The target is a bacterial phage-related protein.

Target sequence: MKRIFFVDGSLADLQRFPLQARREAGYQLHRVQHGEMPFDWKPMPDVGMGVRELRIKDTERIYRILYIAKFKEAIYVLHCFQKKSQATNYHDLELAKKRYKSEVSRRKNDSEF

Starting minibinder sequence: SDVTNRRAIDIMQHALEVETDDQDLLDRVKEIRRESDDPEEVIERIFEAAPGYLRKSPVKMLFYEQ

The predicted pose of the binder on its target:
């Protein structure tokens, strides 16, 4: 089972989802930790190499969870947010890119020690 | 949904089965599942019975109403 890490405020973002979306997210992340694919996902290479988007529908809303899938030992959740307009979500994608770069750098430094 | 809630319950019970040999706790969890048909109530009661084991997992904490 892969370990899971929540980069910066990404756990807090996920905890703000409605309860049923949180439970579905927990189940889907559990599947990913055990080497299975989420039910509804796509690659997000513009955020970073090996980044995937997990999509969760709850009522009429869609929630997006961006995570790094390429590392063998762990998954890293980058950002969690509700799908909205393209203009609104531009800032969400930029935050995920920033966290991706920071996490790759942090992980490289830790492995050297 | 009831499917999502039942999946959460199965994950919680399996995690406890892996983490501990406390048979009284594991039997209590089985009793909780038998005593209630409401998956929401079952989730809450399992968390109340085993807070130390489940609260260490950020993923399991997603199942808890907070």
């Amino acid at each position: 089972m892969k370990r899971i890490f929540f980069v910066d405020g990404s756990l807090a973002d996920l905890q703000r989802f409605p309860l049923q979306a949180r439970r579905e997210a927990g189940y889907q992340l559990h599947r990913v930790q055990h080497g299975e694919m989420p039910f509804d996902w796509k690659p997000m290479p513009d955020v970073g190499m090996g980044v995937r988007e997990l999509r969760i529908k709850d009522t009429e809303r869609i929630y997006r969870i961006l995570y790094i899938a390429k590392f063998k030992e762990a998954i890293y959740v980058l950002h969690c947010f509700q799908k909205k307009s393209q203009a609104t979500n531009y800032h969400d994608l930029e935050l995920a890119k920033k966290r991706y770069k920071s996490e790759v750098s942090r992980r490289k430094n830790d492995s050297e020690f | 949904s009831d499917v999502t809630n039942r999946r959460a319950i199965d994950i919680m019970q399996h995690a406890l089965e892996v983490e501990t040999d406390d048979q009284d706790l594991l039997d209590r969890v089985k009793e909780i599942r038998r005593e209630s048909d409401d998956p929401e109530e079952v989730i809450e009661r399992i968390f109340e019975a085993a807070p130390g084991y489940l609260r260490k997992s950020p993923v399991k904490m997603l199942f808890y109403e907070q």

All structures and outcomes here are predictions, with no experiment behind them.

## Design 1: Pro58 and Leu62

In the starting binder, the first reference, Pro58 rests on the target's Phe6 and Leu11, and Leu62 on its Leu14, Arg22 and Gly26. What happens with tryptophan in place of Pro58 and glutamate in place of Leu62?

The pair is computed to be strongly unfavorable, and no reliable bound arrangement emerges. Either bulk or charge could upset this largely nonpolar patch.

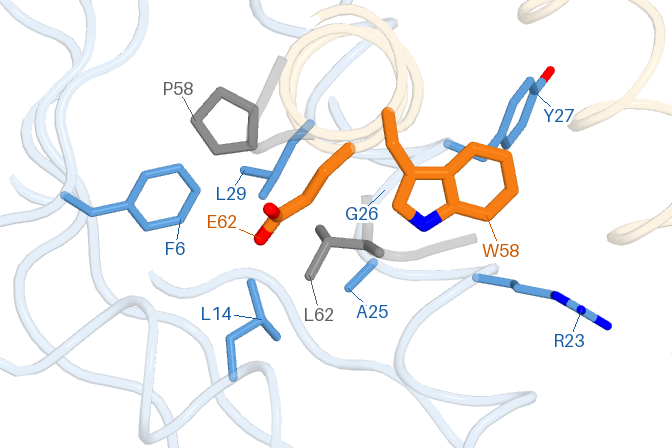
Trp58 and Glu62, overlaid on the reference pose near target Phe6, Leu14 and Gly26, with old side chains gray, new ones orange and target residues blue. Here and below, any dashes link polar atoms that lie close in one sampled model; a bond that most other predictions lack is treated as absent in the text.

## Design 2: Glu40 and Glu65

The binder's Glu40 forms a salt bridge with target Arg23, while its Glu65 lies against target Leu19. How does it fare with tryptophan in place of Glu40 and tyrosine in place of Glu65?

The changes are predicted to destabilize the complex greatly, leaving the binder's placement uncertain. The large rings may fit poorly, but neither can be blamed separately.

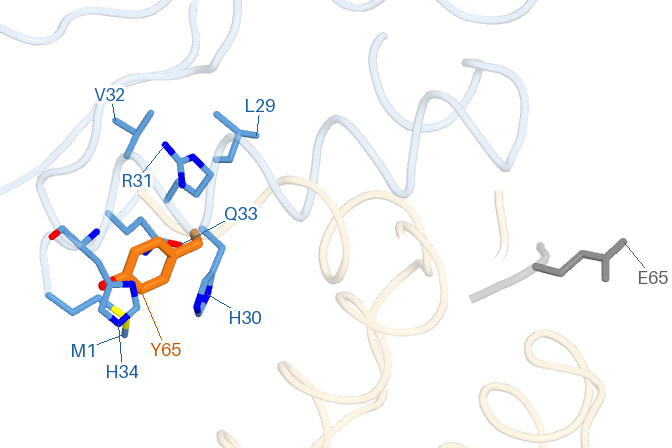
Tyrosine in place of Glu65, overlaid on the reference pose, with target Met1 and Leu29 through His34.

## Design 3: Lys60 and Glu65

Binder Lys60 only grazes target His30, and Glu65 still meets target Leu19. What follows from methionine in place of Lys60 and proline in place of Glu65?

This combination is computed to be strongly favorable and becomes the reference. Met60 has no consistent partner and Pro65 just brushes target Leu19 and Arg23, but binder Leu62 gains a backbone hydrogen bond to target Arg22. Proline restricts the backbone, so it may steady the loop after helix 5, although this design alone cannot assign the credit.

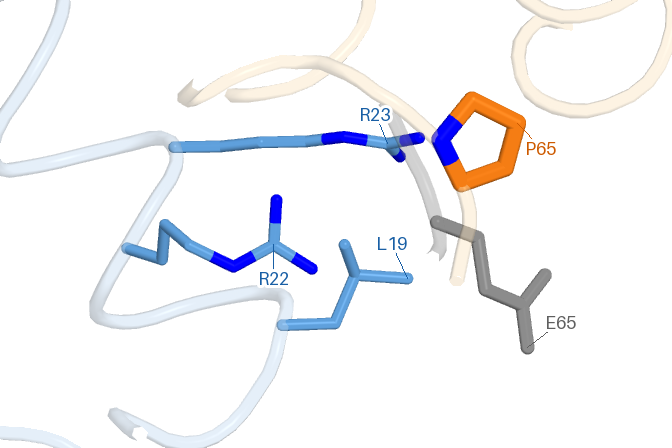
Proline in place of Glu65, with target Leu19, Arg22 and Arg23.

## Design 4: Arg7

Arg7, on the binder's first helix, leans on target Tyr27. What does tyrosine in place of Arg7 do?

It is predicted to destabilize the complex severely, and no dependable pose results. A rigid, neutral ring probably cannot supply arginine's reach and positive charge.

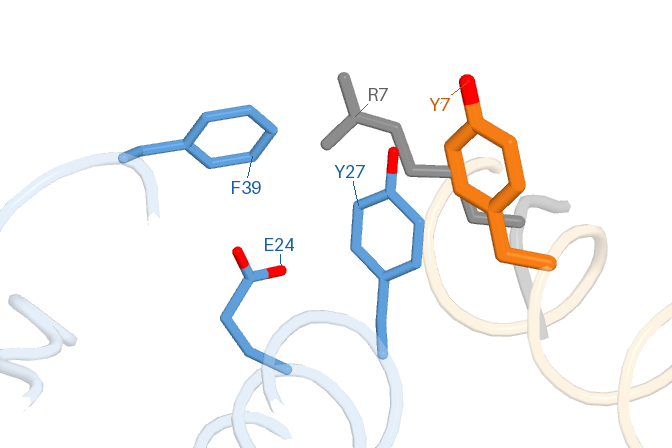
Tyrosine in place of Arg7, with target Glu24, Tyr27 and Phe39.

## Design 5: Ile11

One turn along that helix, Ile11 contacts target Tyr27 and His30. How does tyrosine in place of Ile11 compare?

The change is computed to be highly unfavorable. Tyr11 touches and hydrogen-bonds to target His30 but loses Tyr27, while binder Arg7 reaches target Phe39. Despite these new contacts, the ring may be too large for the helix to seat well.

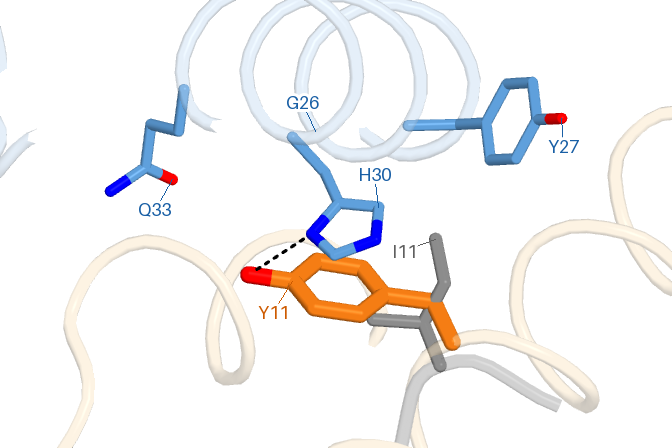
Tyrosine in place of Ile11, with target Tyr27, His30 and Gln33.

## Design 6: Ser1 and Leu62

Binder Ser1 makes a backbone hydrogen bond to target Gln20. Leu62 makes one to target Arg22 and nestles among Leu14, Arg22 and Gly26. What comes of asparagine in place of Ser1 and phenylalanine in place of Leu62?

Together they are predicted to destabilize the complex greatly, with no trustworthy placement. Crowding at position 62 is plausible, though the changes are not separated.

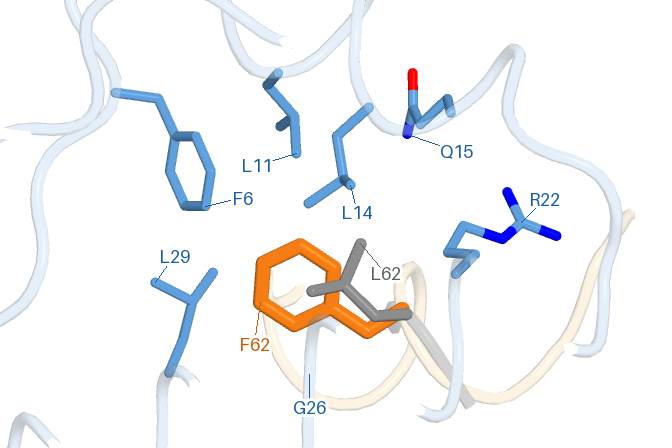
Phenylalanine in place of Leu62, with target Phe6, Leu14, Arg22 and Gly26.

## Design 7: Ile11

The reference still has Ile11 against target Tyr27 and His30. What is the effect of alanine in place of Ile11?

Alanine is predicted to stabilize the complex, and this design becomes the reference. Ala11 keeps the His30 contact. Binder Arg7 gains a salt bridge to target Glu24 and contact with Phe39, while binder His14 hydrogen-bonds to target His30. A small side chain seems to let its neighbors engage, which also fits tyrosine's poor showing here.

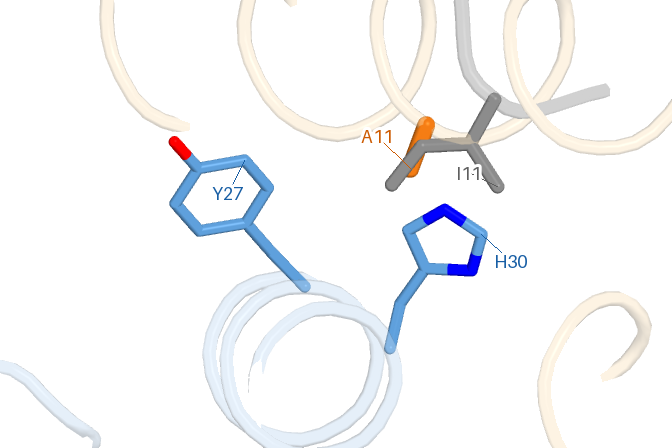
Alanine in place of Ile11, with target Tyr27 and His30.

## Design 8: Asn5 and Glu40

Binder Asn5 hydrogen-bonds to target Gln20 and Arg23, and binder Glu40 pairs with the same arginine. What about histidine in place of Asn5 with tyrosine in place of Glu40?

The result is computed to be strongly unfavorable. His5 holds Arg23 but loses Gln20, and Tyr40 only skims the target. Binder Thr4, Pro58 and Val59 also lose contacts, suggesting that one or both rings disturb the wider fit.

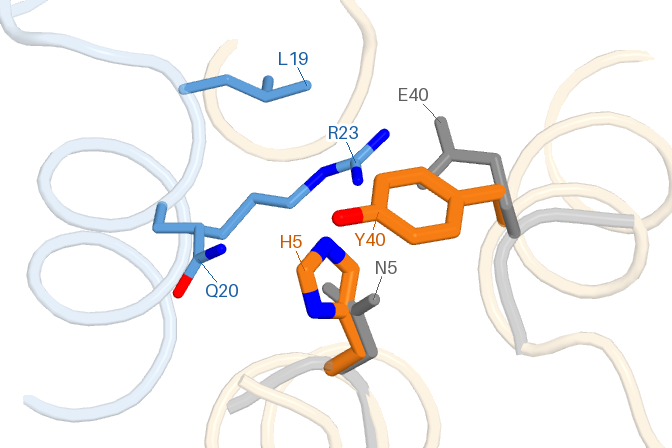
Histidine in place of Asn5 and tyrosine in place of Glu40, with target Leu19, Gln20 and Arg23.

## Design 9: Thr4 and Arg7

Binder Thr4 sits against target Gln20, Arg23 and Glu24, hydrogen-bonding to the last. Arg7 pairs with that glutamate and touches target Tyr27 and Phe39. How do leucine in place of Thr4 and lysine in place of Arg7 perform?

They are predicted to destabilize the complex markedly. Leu4 keeps the packing without the hydrogen bond, and Lys7 retains only Tyr27. Losing both polar links to Glu24 may explain the result, with each change's share unclear.

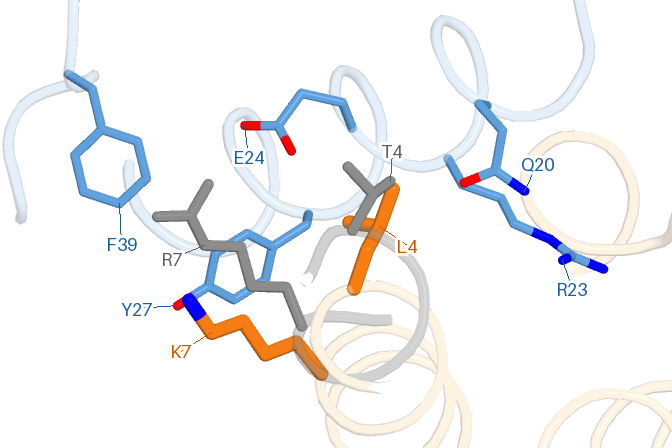
Leucine in place of Thr4 and lysine in place of Arg7, with target Gln20, Glu24, Tyr27 and Phe39.

## Design 10: Glu40

Given the binder's salt bridge from Glu40 to target Arg23, what does glutamine in place of Glu40 do?

The change is computed to be about neutral, so the reference keeps glutamate. Gln40 hydrogen-bonds to Arg23, which binder Ala8 now also touches. A similarly sized polar partner apparently serves without the charge.

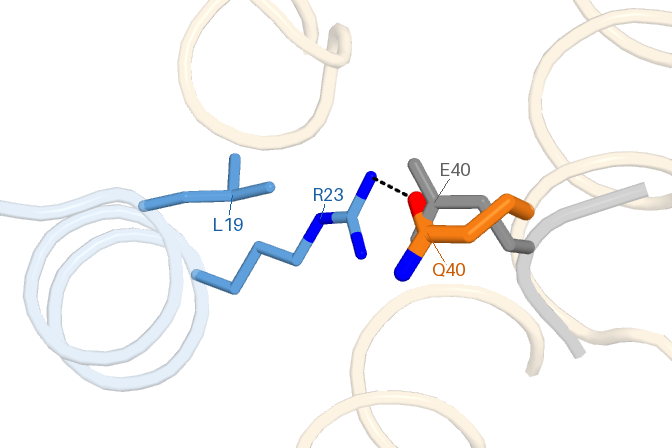
Glutamine in place of Glu40, with target Leu19 and Arg23.

## Design 11: Phe63

Phe63, on the binder's helix 5, covers target Arg23, Gly26 and Tyr27 and makes a backbone hydrogen bond to Arg23. What happens with glutamine in place of Phe63?

Glutamine is computed to be highly unfavorable. It keeps the Arg23 interactions but loses Gly26 and Tyr27, and binder Pro58 and Val59 shed some packing. Glycine leaves a hollow on the target helix, which a flat ring probably covers better than a flexible polar chain.

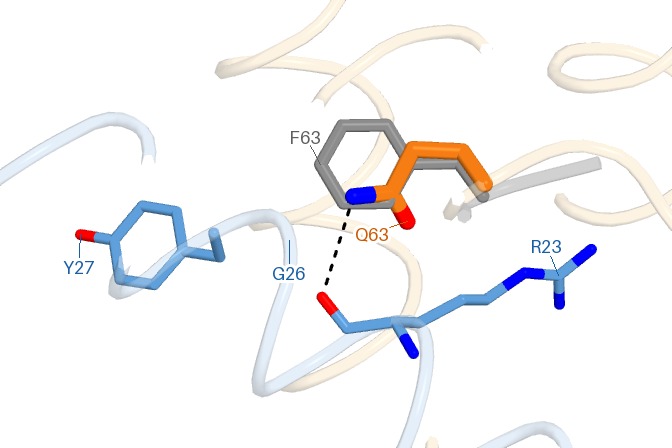
Glutamine in place of Phe63, with target Arg23, Gly26 and Tyr27.

## Design 12: Met61

Binder Met61 makes only glancing contact with target Arg22. How does aspartate in place of Met61 fare?

Predicted stability is essentially unchanged, and the reference stands. Asp61 merely brushes target Gln15 and Arg22, so this position is probably too peripheral for the new charge to matter much.

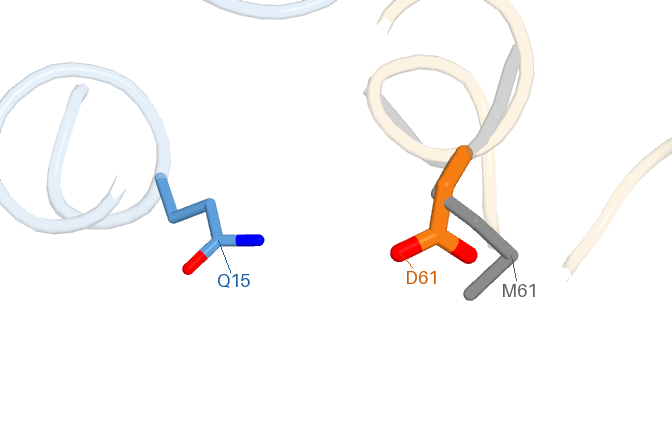
Aspartate in place of Met61, with target Gln15.

## Design 13: Phe63 and Gln66

Binder Phe63 spans target Arg23, Gly26 and Tyr27, whereas the terminal Gln66 scarcely reaches target Arg22. What results from leucine in place of Phe63 and lysine in place of Gln66?

The pair is predicted to destabilize the complex greatly. Leu63 keeps Arg23 and Gly26 but misses Tyr27, and Lys66 finds no lasting partner. Leucine may be too short, although a positive charge near Arg22 could also contribute.

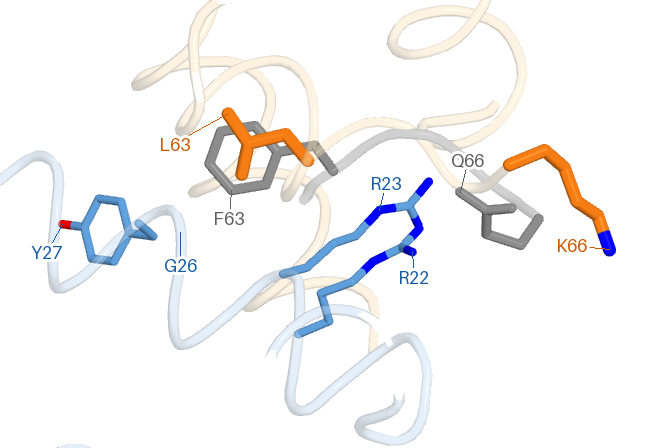
Leucine in place of Phe63 and lysine in place of Gln66, with target Arg22, Arg23, Gly26 and Tyr27.

## Design 14: Pro65

Binder Pro65 lightly touches target Leu19 and Arg23. What does glutamate in place of Pro65, restoring the starting residue, do?

The reversal is computed to be strongly unfavorable. Glu65 regains its packing against Leu19, but binder Tyr64 loses a backbone hydrogen bond to target Arg22, and Pro58 leaves target Leu11. Since Met60 remains, this isolates a contribution from proline, probably through backbone shape.

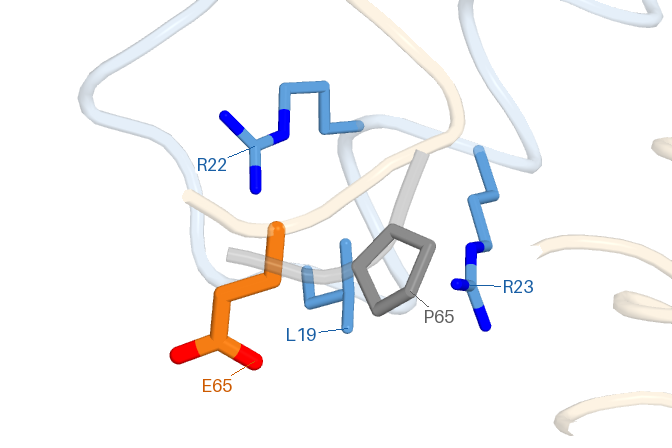
Glutamate in place of Pro65, with target Leu19, Arg22 and Arg23.

## Design 15: Arg7

The reference's Arg7 bridges to target Glu24 and lies against Tyr27 and Phe39. What follows from aspartate in place of Arg7?

Aspartate is predicted to destabilize the complex severely, leaving no convincing pose. The short, acidic side chain would likely repel Glu24 and fall short of both rings.

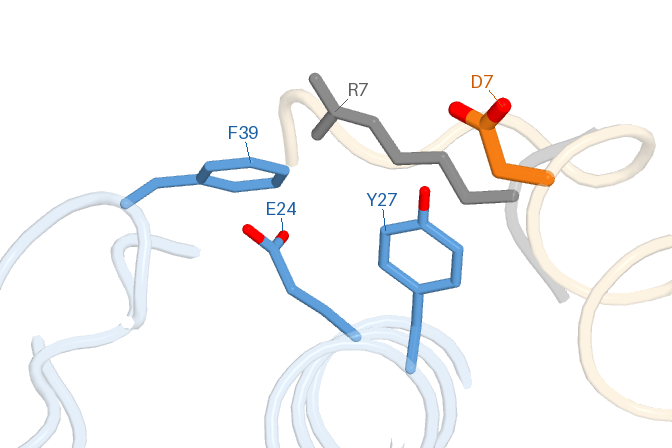
Aspartate in place of Arg7, with target Glu24, Tyr27 and Phe39.

## Design 16: Phe63

With the binder's Phe63 ring lying over target Arg23, Gly26 and Tyr27, how does tyrosine in place of Phe63 compare?

Tyrosine is computed to be unfavorable, though less so than glutamine. It preserves the old contacts and adds hydrogen bonds to the backbone of Gly26 and Tyr27, so the contacts do not explain the outcome. Burying the hydroxyl may cost more than those bonds return.

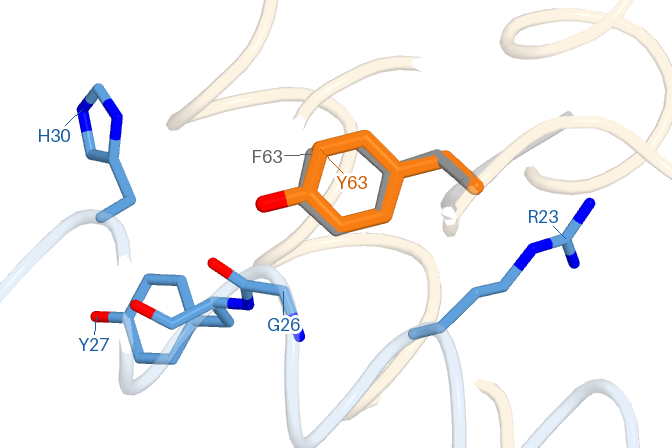
Tyrosine in place of Phe63, with target Arg23, Gly26, Tyr27 and His30.

## Design 17: Thr4 and Gly52

Binder Thr4 meets target Gln20, Arg23 and Glu24 and hydrogen-bonds to Glu24, while Gly52, in the binder's helix 4, has no regular target contact. What about valine in place of Thr4 with aspartate in place of Gly52?

The pair is computed to make little difference and is not carried forward. Asp52 stays unengaged, and Val4 keeps the packing without the hydrogen bond. Valine resembles threonine in shape, suggesting that fit matters more here than the hydroxyl.

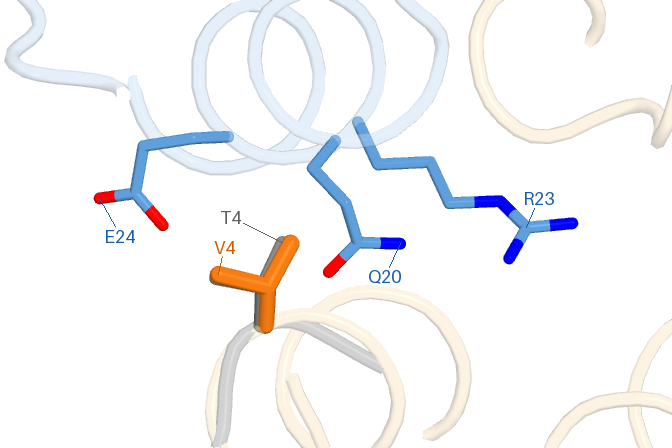
Valine in place of Thr4, with target Gln20, Arg23 and Glu24.

## Design 18: Thr4

The reference retains Thr4 against target Gln20, Arg23 and Glu24. What does leucine in place of Thr4 do alone?

It is predicted to destabilize the complex greatly. Leu4 touches the same residues without the hydrogen bond, and binder Asn5 loses its bond to Gln20, as in design 9. Because valine also lacks the hydroxyl, leucine's larger size and different branching are the likelier cause.

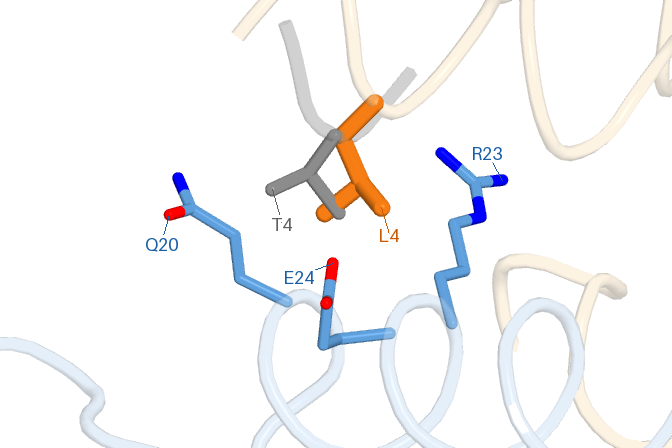
Leucine in place of Thr4, with target Gln20, Arg23 and Glu24.

## What the predictions favor

Design 7 ranks best in the series. It carries Ala11, Met60 and Pro65, and is computed to be far more favorable than the start.

Its sequence: SDVTNRRAIDAMQHALEVETDDQDLLDRVKEIRRESDDPEEVIERIFEAAPGYLRKSPVMMLFYPQ

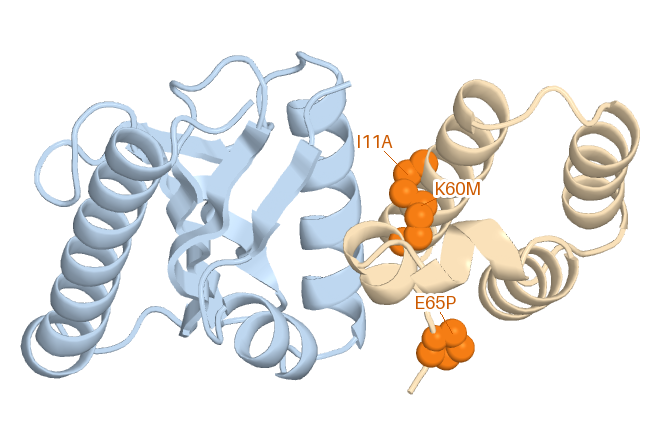
The whole final complex, with the target pale blue, the binder pale orange and side chains that differ from the start as orange spheres.

The modelled interface rests mainly on two binder helices. On helix 5, Pro58, Val59 and Leu62 cover the target's nonpolar patch of Ile4, Phe6, Leu11, Leu14 and Gly26. Designs with glutamate or phenylalanine at 62 fare poorly, though each carries a second change. At 63 the predictions favor phenylalanine, which reaches target Tyr27 without adding a polar group, and in the following loop they favor proline at 65.

On helix 1, they favor a small, beta-branched residue at 4, arginine at 7 for target Glu24, Tyr27 and Phe39, and alanine at 11. Binder Asn5 and either glutamate or glutamine at 40 supply polar partners for target Arg23, while binder positions 52 and 61 appear tolerant. The predictions argue against extra bulk at 4 or 11, an acidic or aromatic residue at 7, and polar groups at 63, even where a new hydrogen bond forms.